# Shaping a nanobody against a ChrR-like cupin domain

The target is a bacterial ChrR-like cupin domain-containing protein, or possibly one domain of it. Its site combines strands and loops, with hydrophobic side chains, glycines and charged groups.

Target sequence: MNAISVNVNDMKWSGASGYPTGTEEKVLSMGGGIAPRTTLLRLPPGWKMDSHSHRFTELHYVLEGQVESQGQKYPVGTFRVIPKGVDHGPFGSEAGAIVLVVWCSLAEEAD

Starting nanobody: QVQLQESGGGLVQAGGSLRLSCAASGSTLSDMDMGWYRQAPGKEREQVAGIYSKTNTIYADSVKGRFTISRDNDTVYLQMNSLKPEDTAVYYCAATDPDPDNYGGFPTYWGQGTQVTVSS

The predicted pose of the binder on its target:
């Protein structure tokens, strides 16, 4: 088993396809081995995303800024488990944010 | 539906080099995160390299400085230099679906694999 080591400060932000325009990402792990897919998402100020569902449970940790949804505020230090299979959102980030996102499934477990 | 096909594997002496290629069919790869993985008999599959977007690469610590991942439109490459017997494995190419609603803890598409054997 071999470690994978990255320093996010050595990486460049790139556009996050499939997310609202202006969303950027740094992929820390692509998953598929002994670790799950893990990404930093950078949300620009005024960011908005419509309600949606996803096939796998996501873990979110707010590293900078704040995320808002349905009248709730999620500032720096917030950890959330976003369950698969149900609509979530809408989401916003008036001030912008950086969020660590981890996808929970390590194997092909899609329903 | 994307299909991935690896090529370039084979038998090589320790210290030698090989270049693996991964070609896609059924869709373009330009927006997909791509990676190379390997699995030796009786071992877990492990990621050795990844490339996402046009600018960022990820390597397992054991291959840094020896392996280089690169991408050319619909083809992803793995240049493997200074090969060691412990690099012997089946190597797989993998890609992530561009729709984040379909992301999981693993890539969406996998190739069939190509054998790399490094003799001492």
């Amino acid at each position: 088993m071999n470690a994978i080591s990255v320093n996010v400060n050595d990486m460049k932000w790139s556009g996050a396809s499939g997310y609202p325009t202006g969303t950027e990402e740094k992929v820390l792990s692509m998953g598929g081995g002994i670790a799950p897919r893990t990404t930093l998402l950078r949300l620009p100020p005024g960011w908005k995303m419509d309600s949606h569902s996803h096939r796998f449970t996501e873990l979110h940790y707010v590293l900078e800024g704040q995320v808002e949804s349905q009248g709730q505020k999620y500032p720096v230090g917030t950890f959330r488990v976003i369950p698969k299979g149900v609509d979530h959102g809408p989401f916003g980030s008036e001030a912008g944010a950086i969020v660590l996102v981890v996808w929970c499934s390590l194997a092909e477990e899609a329903d | 539906q994307v299909q991935l096909q690896e090529s370039g594997g084979g038998l090589v002496q320790a210290g030698g080099s090989l270049r693996l290629s991964c070609a896609a069919s059924g869709s373009t790869l330009s927006d997909m995160d791509m990676g190379w993985y390997r699995q030796a008999p009786g071992k877990e599959r492990e990621q050795v390299a990844g490339i996402y977007s046009k600018t960022n690469t990820i390597y397992a610590d054991s291959v840094k400085g020896r392996f280089t991942i690169s991408r050319d439109n619909d083809t992803v490459y793995l240049q493997m230099n200074s090969l060691k017997p412990e690099d012997t494995a089946v190597y797989y190419c993998a890609a992530t679906d561009p729709d984040p609603d379909n992301y999981g803890g693993f890539p969406t598409y996998w190739g069939q694999g190509t054998q790399v054997t490094v003799s001492s």

Numbering runs sequentially along each chain, without an antibody scheme. Every structure and outcome here is a model's prediction, plausible but untested by experiment. Each candidate is made from, and compared with, the best design so far: the current lead.

## 1. Positions 56 and 105

What happens with N to W at position 56 and G to Y at position 105? In CDR2, N56 touches target M11 and hydrogen-bonds to the K12 backbone. In CDR3, G105 makes backbone hydrogen bonds with target G32, R37 and S105.

Computed binding goes down. W56 lies against target D10 and M11 without the K12 bond. Y105 reaches target I34 through P36 and F56, but keeps only G32 among its former backbone partners. The added bulk may not repay the lost bonds.

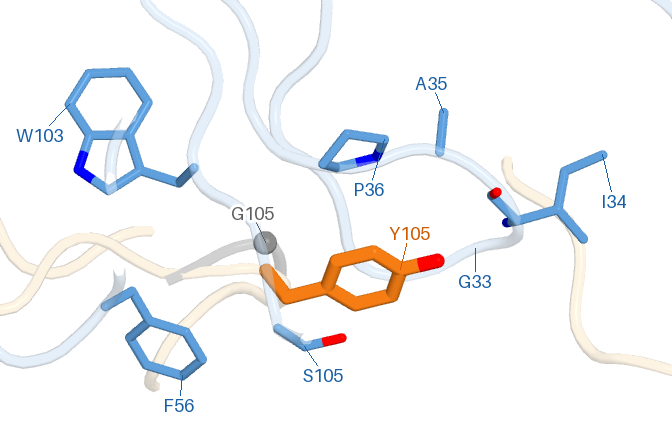
G to Y at position 105 near target I34, P36 and F56, with the old side chain gray, the new one orange and target residues blue. Throughout, dashed lines are the polar contacts of just the one model drawn; the text follows the consensus of the predictions, so the two can differ.

## 2. Positions 53 and 100

How does the nanobody take S to L at position 53 with P to H at position 100? S53, in CDR2, grazes target S14, while P100, in CDR3, rests on target G18 and Y19.

This candidate is predicted to bind worse. L53 remains peripheral, and H100 sits against target S17 and Y19. Losing proline's fit may matter, though the pair obscures the cause.

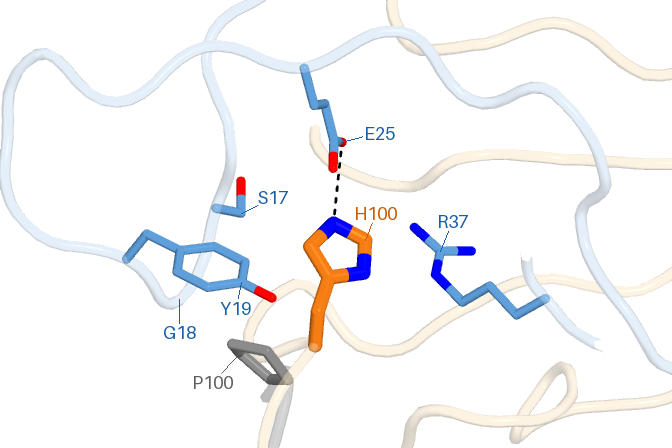
P to H at position 100, beside target S17, G18 and Y19.

## 3. Position 100

What about P to T at position 100 alone, again replacing the ring that meets target G18 and Y19?

The design falls far behind in the prediction. T100 finds no lasting contact, and binder Y103 leaves target R37. Proline probably supplies both packing and a loop shape that neither replacement reproduces.

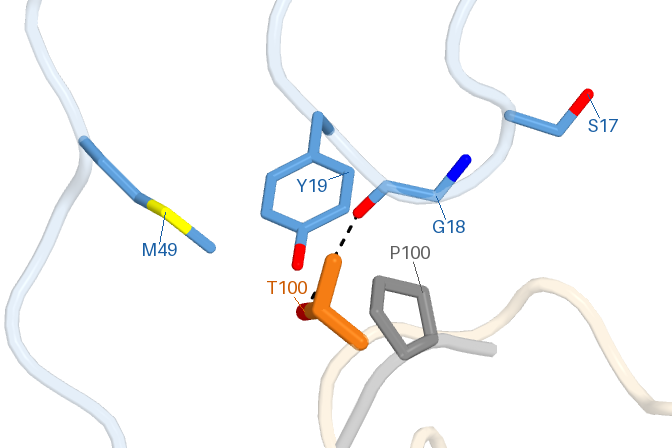
P to T at position 100, with target G18 and Y19.

## 4. Positions 56 and 105

Where do N to I at position 56 and G to R at position 105 lead? The original residues both hydrogen-bond to target backbone, at K12 and at G32, R37 and S105 respectively.

The pair is expected to reduce affinity. I56 touches target K12 without the bond. R105 lies against target F56 but brings its positive charge near R55, so repulsion may contribute.

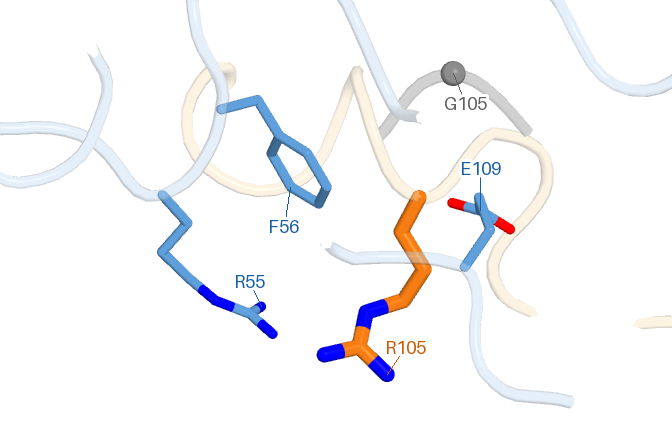
G to R at position 105 near target R55 and F56, with the old binder laid onto the new pose.

## 5. Positions 52 and 103

What follows from Y to F at position 52 and Y to K at position 103? Y52, in CDR2, contacts target M11, K26 and V27, hydrogen-bonding to the V27 backbone. Y103, in CDR3, leans on target R37 and W103.

Computed binding holds about level, and the lead stays. F52 covers target V27 and M30, while K103 keeps both old neighbors despite sharing R37's charge. Neither tyrosine hydroxyl appears essential.

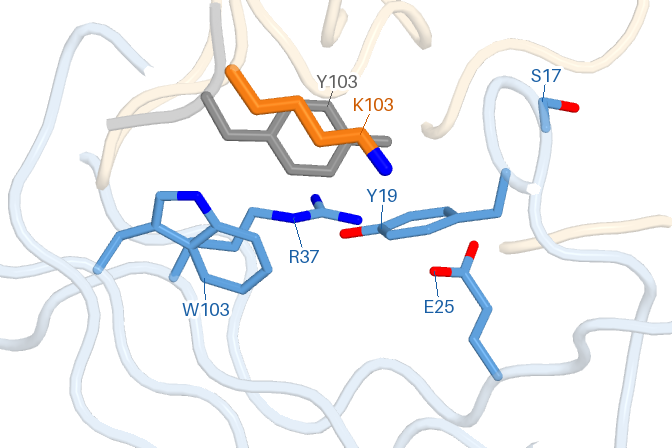
Y to K at position 103, near target R37 and W103.

## 6. Positions 102 and 105

How do N to S at position 102 and G to D at position 105 fare? N102, in CDR3, rests against target R55, and G105 bonds to target G32, R37 and S105.

The prediction is essentially unchanged, so neither is kept. S102 has no stable partner, and D105 only brushes target F56 and S105. The contacts do not explain why these losses cost so little.

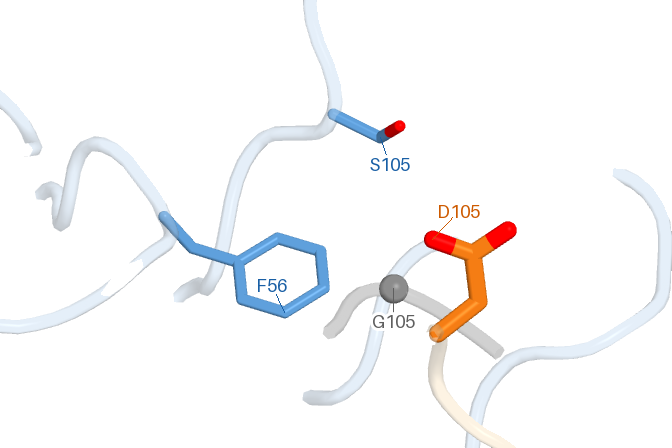
G to D at position 105 near target F56 and S105, with the old binder laid onto the new pose.

## 7. Position 58

What does I to T at position 58 do? This CDR2 isoleucine nestles against target V6 and L28.

Predicted affinity stays about the same, and isoleucine remains. T58 loses L28 but holds V6, suggesting that a smaller branched side chain can suffice.

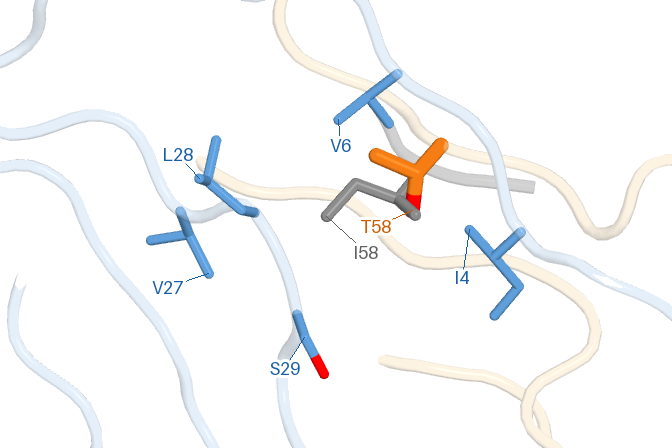
I to T at position 58, beside target V6 and L28.

## 8. Position 107

And P to R at position 107? This CDR3 proline only skims target M30, G31 and G32.

The candidate is expected to be a stronger binder and becomes the current lead. R107 makes no steady contact, but the pose shifts. Binder D33 gains target V27, binder Y37 moves from target G31 and G32 onto M30, and binder Y52 hydrogen-bonds to the M30 backbone. Removing proline's constraint may let the nanobody settle differently.

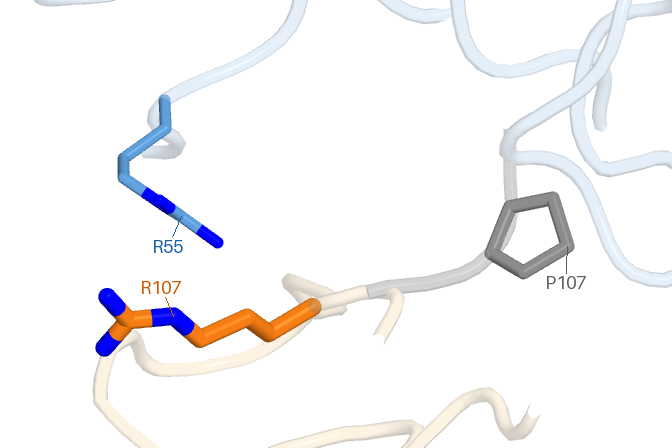
P to R at position 107 with target R55, the old binder laid onto the new pose.

## 9. Positions 59 and 103

What comes of Y to W at position 59 and Y to T at position 103? Y59, in CDR2, lightly touches target I4 and S5, while Y103 now lies against target M49 and H52.

Neither design pulls ahead in the prediction, and the lead is retained. W59 stays marginal, and T103 merely grazes target S53 through R55. The ring at 103 seems dispensable in this pose too.

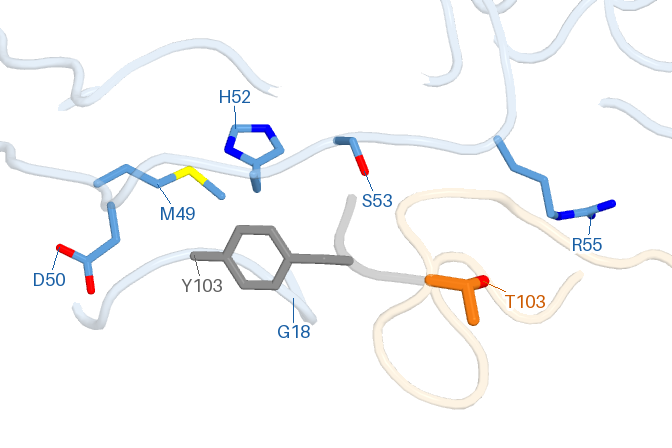
Y to T at position 103, with target M49, H52 and R55.

## 10. Positions 95 and 96

How does the base of CDR3 respond to A to L at position 95 and T to V at position 96? A95 brushes target M30, while T96 both presses against it and hydrogen-bonds to its backbone.

A weaker binder is expected. L95 adds little contact, and V96 keeps the packing without the bond. Valine resembles threonine in shape but lacks its hydroxyl, a plausible cause, although leucine's bulk could also contribute.

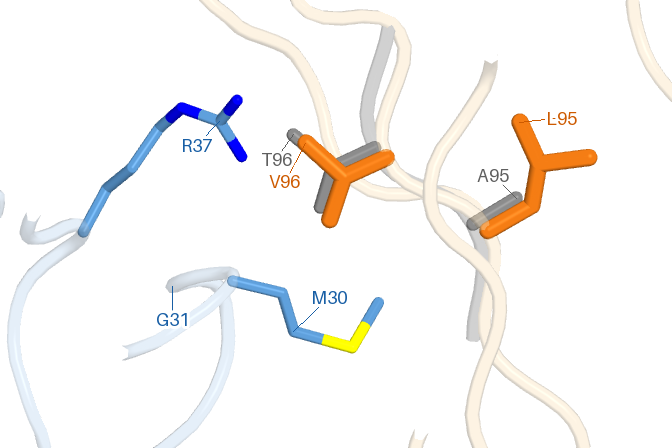
T to V at position 96 and A to L at position 95, near target M30 and G31.

## 11. Positions 102 and 107

What is the effect of N to Q at position 102 with R to P at position 107? N102 now contacts target H54, and R107 has no consistent partner.

Computed binding drops sharply. Q102 hydrogen-bonds through its backbone to target R55, and P107 meets target G32. The pose shifts, undoing the contacts of binder D33 with target V27 and binder Y37 with target M30. Restoring proline probably reverses the earlier gain, though glutamine may share responsibility.

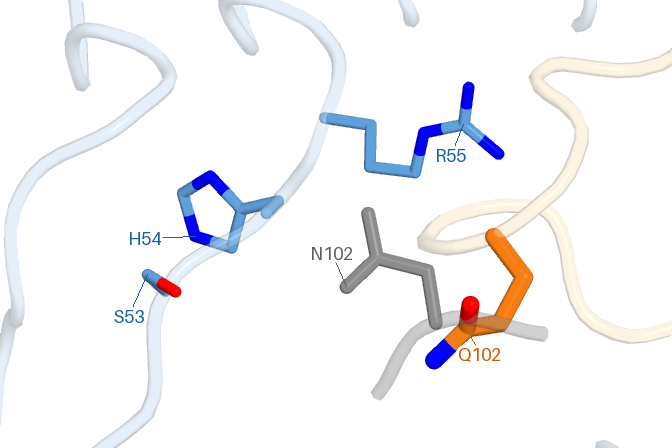
N to Q at position 102, beside target H54 and R55.

## 12. Positions 34 and 98

What happens with M to V at position 34 and P to V at position 98? M34, in CDR1, barely reaches target M30, and P98, in CDR3, skims target S17.

The pair comes out ahead in the prediction, and both mutations enter the current lead. The valines touch the target only lightly, while binder N102 gains contact with target G18. These modest changes do not explain the result; altered loop shape is one possibility.

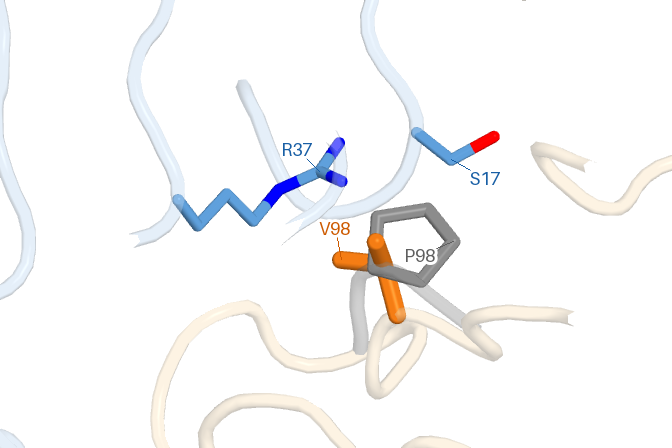
P to V at position 98, near target S17 and R37.

## 13. Position 101

Does D to E at position 101 make a difference? In the current lead, this CDR3 aspartate has no lasting target contact.

Computed binding hardly moves, and aspartate stays. E101 just reaches target G18, while binder N102 loses it. The longer acid apparently finds no useful partner.

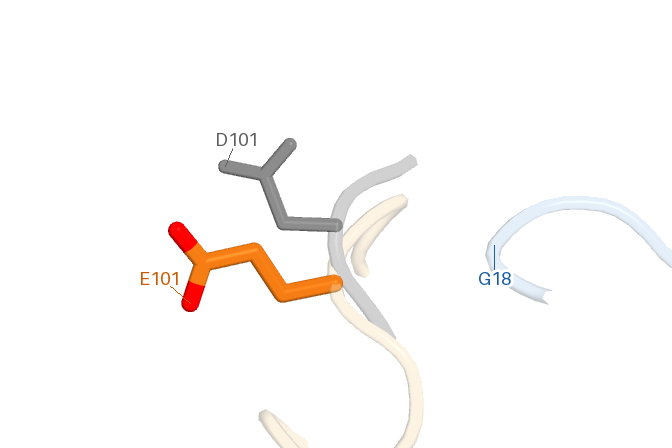
D to E at position 101, with target G18.

## 14. Positions 103 and 107

How about Y to E at position 103 and R to T at position 107? Y103 rests on target M49 and H52, and R107 grazes target E108.

This candidate is predicted to bind about as well and is not adopted. E103 brushes target H52, S53 and R55, and T107 also skims R55. This suggests that the benefit at 107 comes from removing proline more than from adding charge.

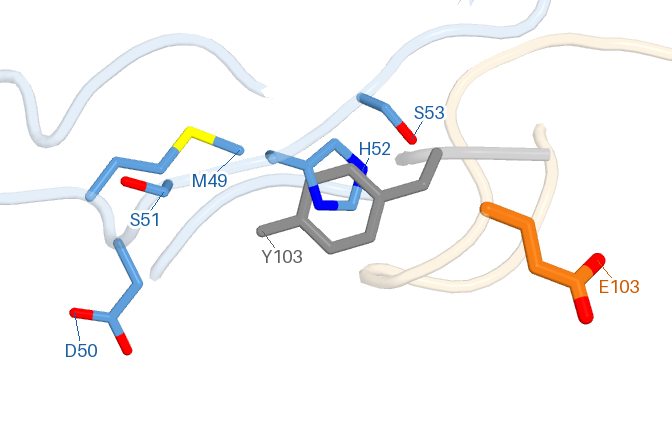
Y to E at position 103, near target M49, H52 and S53.

## 15. Positions 102 and 105

What do N to G at position 102 and G to D at position 105 bring? N102 touches target G18, while G105 now only brushes target R55 and F56.

Together they are expected to enhance affinity, and both are carried forward. G102 has no steady contact, but D105 fits against target H54 and R55, hydrogen-bonding to the R55 backbone. Binder Y103, F106 and W110 gain hydrogen bonds with target G18, R55 and G32 respectively. Glycine's flexibility may help aspartate reach this basic patch. Aspartate brought no predicted gain alongside S102 in the earlier pose, so context seems to matter.

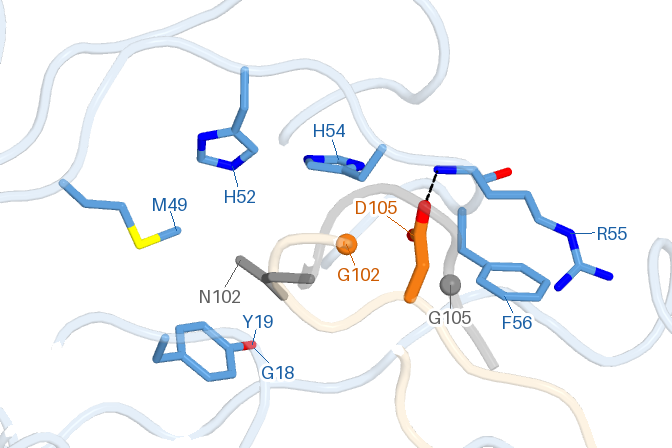
G to D at position 105 and N to G at position 102, with target G18, H54 and R55.

## 16. Position 94

What does A to F at position 94 change? This alanine, at the base of CDR3, lightly touches target M30.

The design is predicted to bind far worse. F94 presses on target M30 and G32, while binder Y37 and Y52 lose M30 and binder D33 loses target V27. The ring probably crowds the M30 loop and disrupts the surrounding fit.

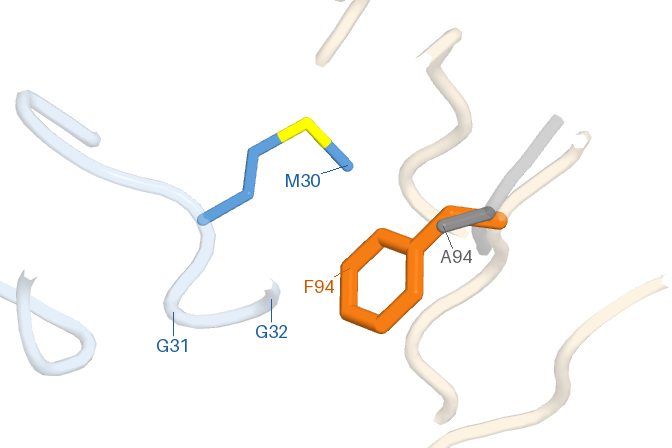
A to F at position 94, beside target M30, G31 and G32.

## What this target wants

Candidate 15 is the best overall, far ahead of the start in computed binding, with a confidently modelled interface. It carries M to V at position 34, P to V at position 98, N to G at position 102, G to D at position 105 and P to R at position 107.

Final nanobody: QVQLQESGGGLVQAGGSLRLSCAASGSTLSDMDVGWYRQAPGKEREQVAGIYSKTNTIYADSVKGRFTISRDNDTVYLQMNSLKPEDTAVYYCAATDVDPDGYGDFRTYWGQGTQVTVSS

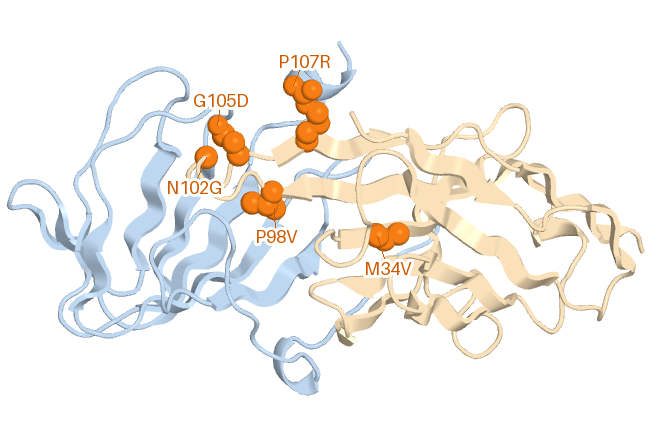
The final complex, with the target pale blue, the binder pale orange and side chains that differ from the start as orange spheres.

The predictions favor surrounding target M30 with binder aromatics at 37 and 52 and a hydrogen-bonding threonine at 96. Binder D33 forms a salt bridge with target R37, and F106 lies against target R37, F56 and W103, though neither binder position was varied. Along the target's N-terminal stretch, binder Q47 and I58 provide packing, while N56, D61, S62 and K64 supply hydrogen bonds.

In CDR3, the predictions favor proline at 100 but not at 107, and glycine at 102 paired with aspartate at 105, beside target H54 and R55. The valines at 34 and 98 are likewise supported only as a pair. Position 103 appears tolerant of varied side chains. The modelled results argue against bulk at 94 and, less certainly, against large residues at 56 and 105, positive charge near target R55, and losing the hydroxyl at 96.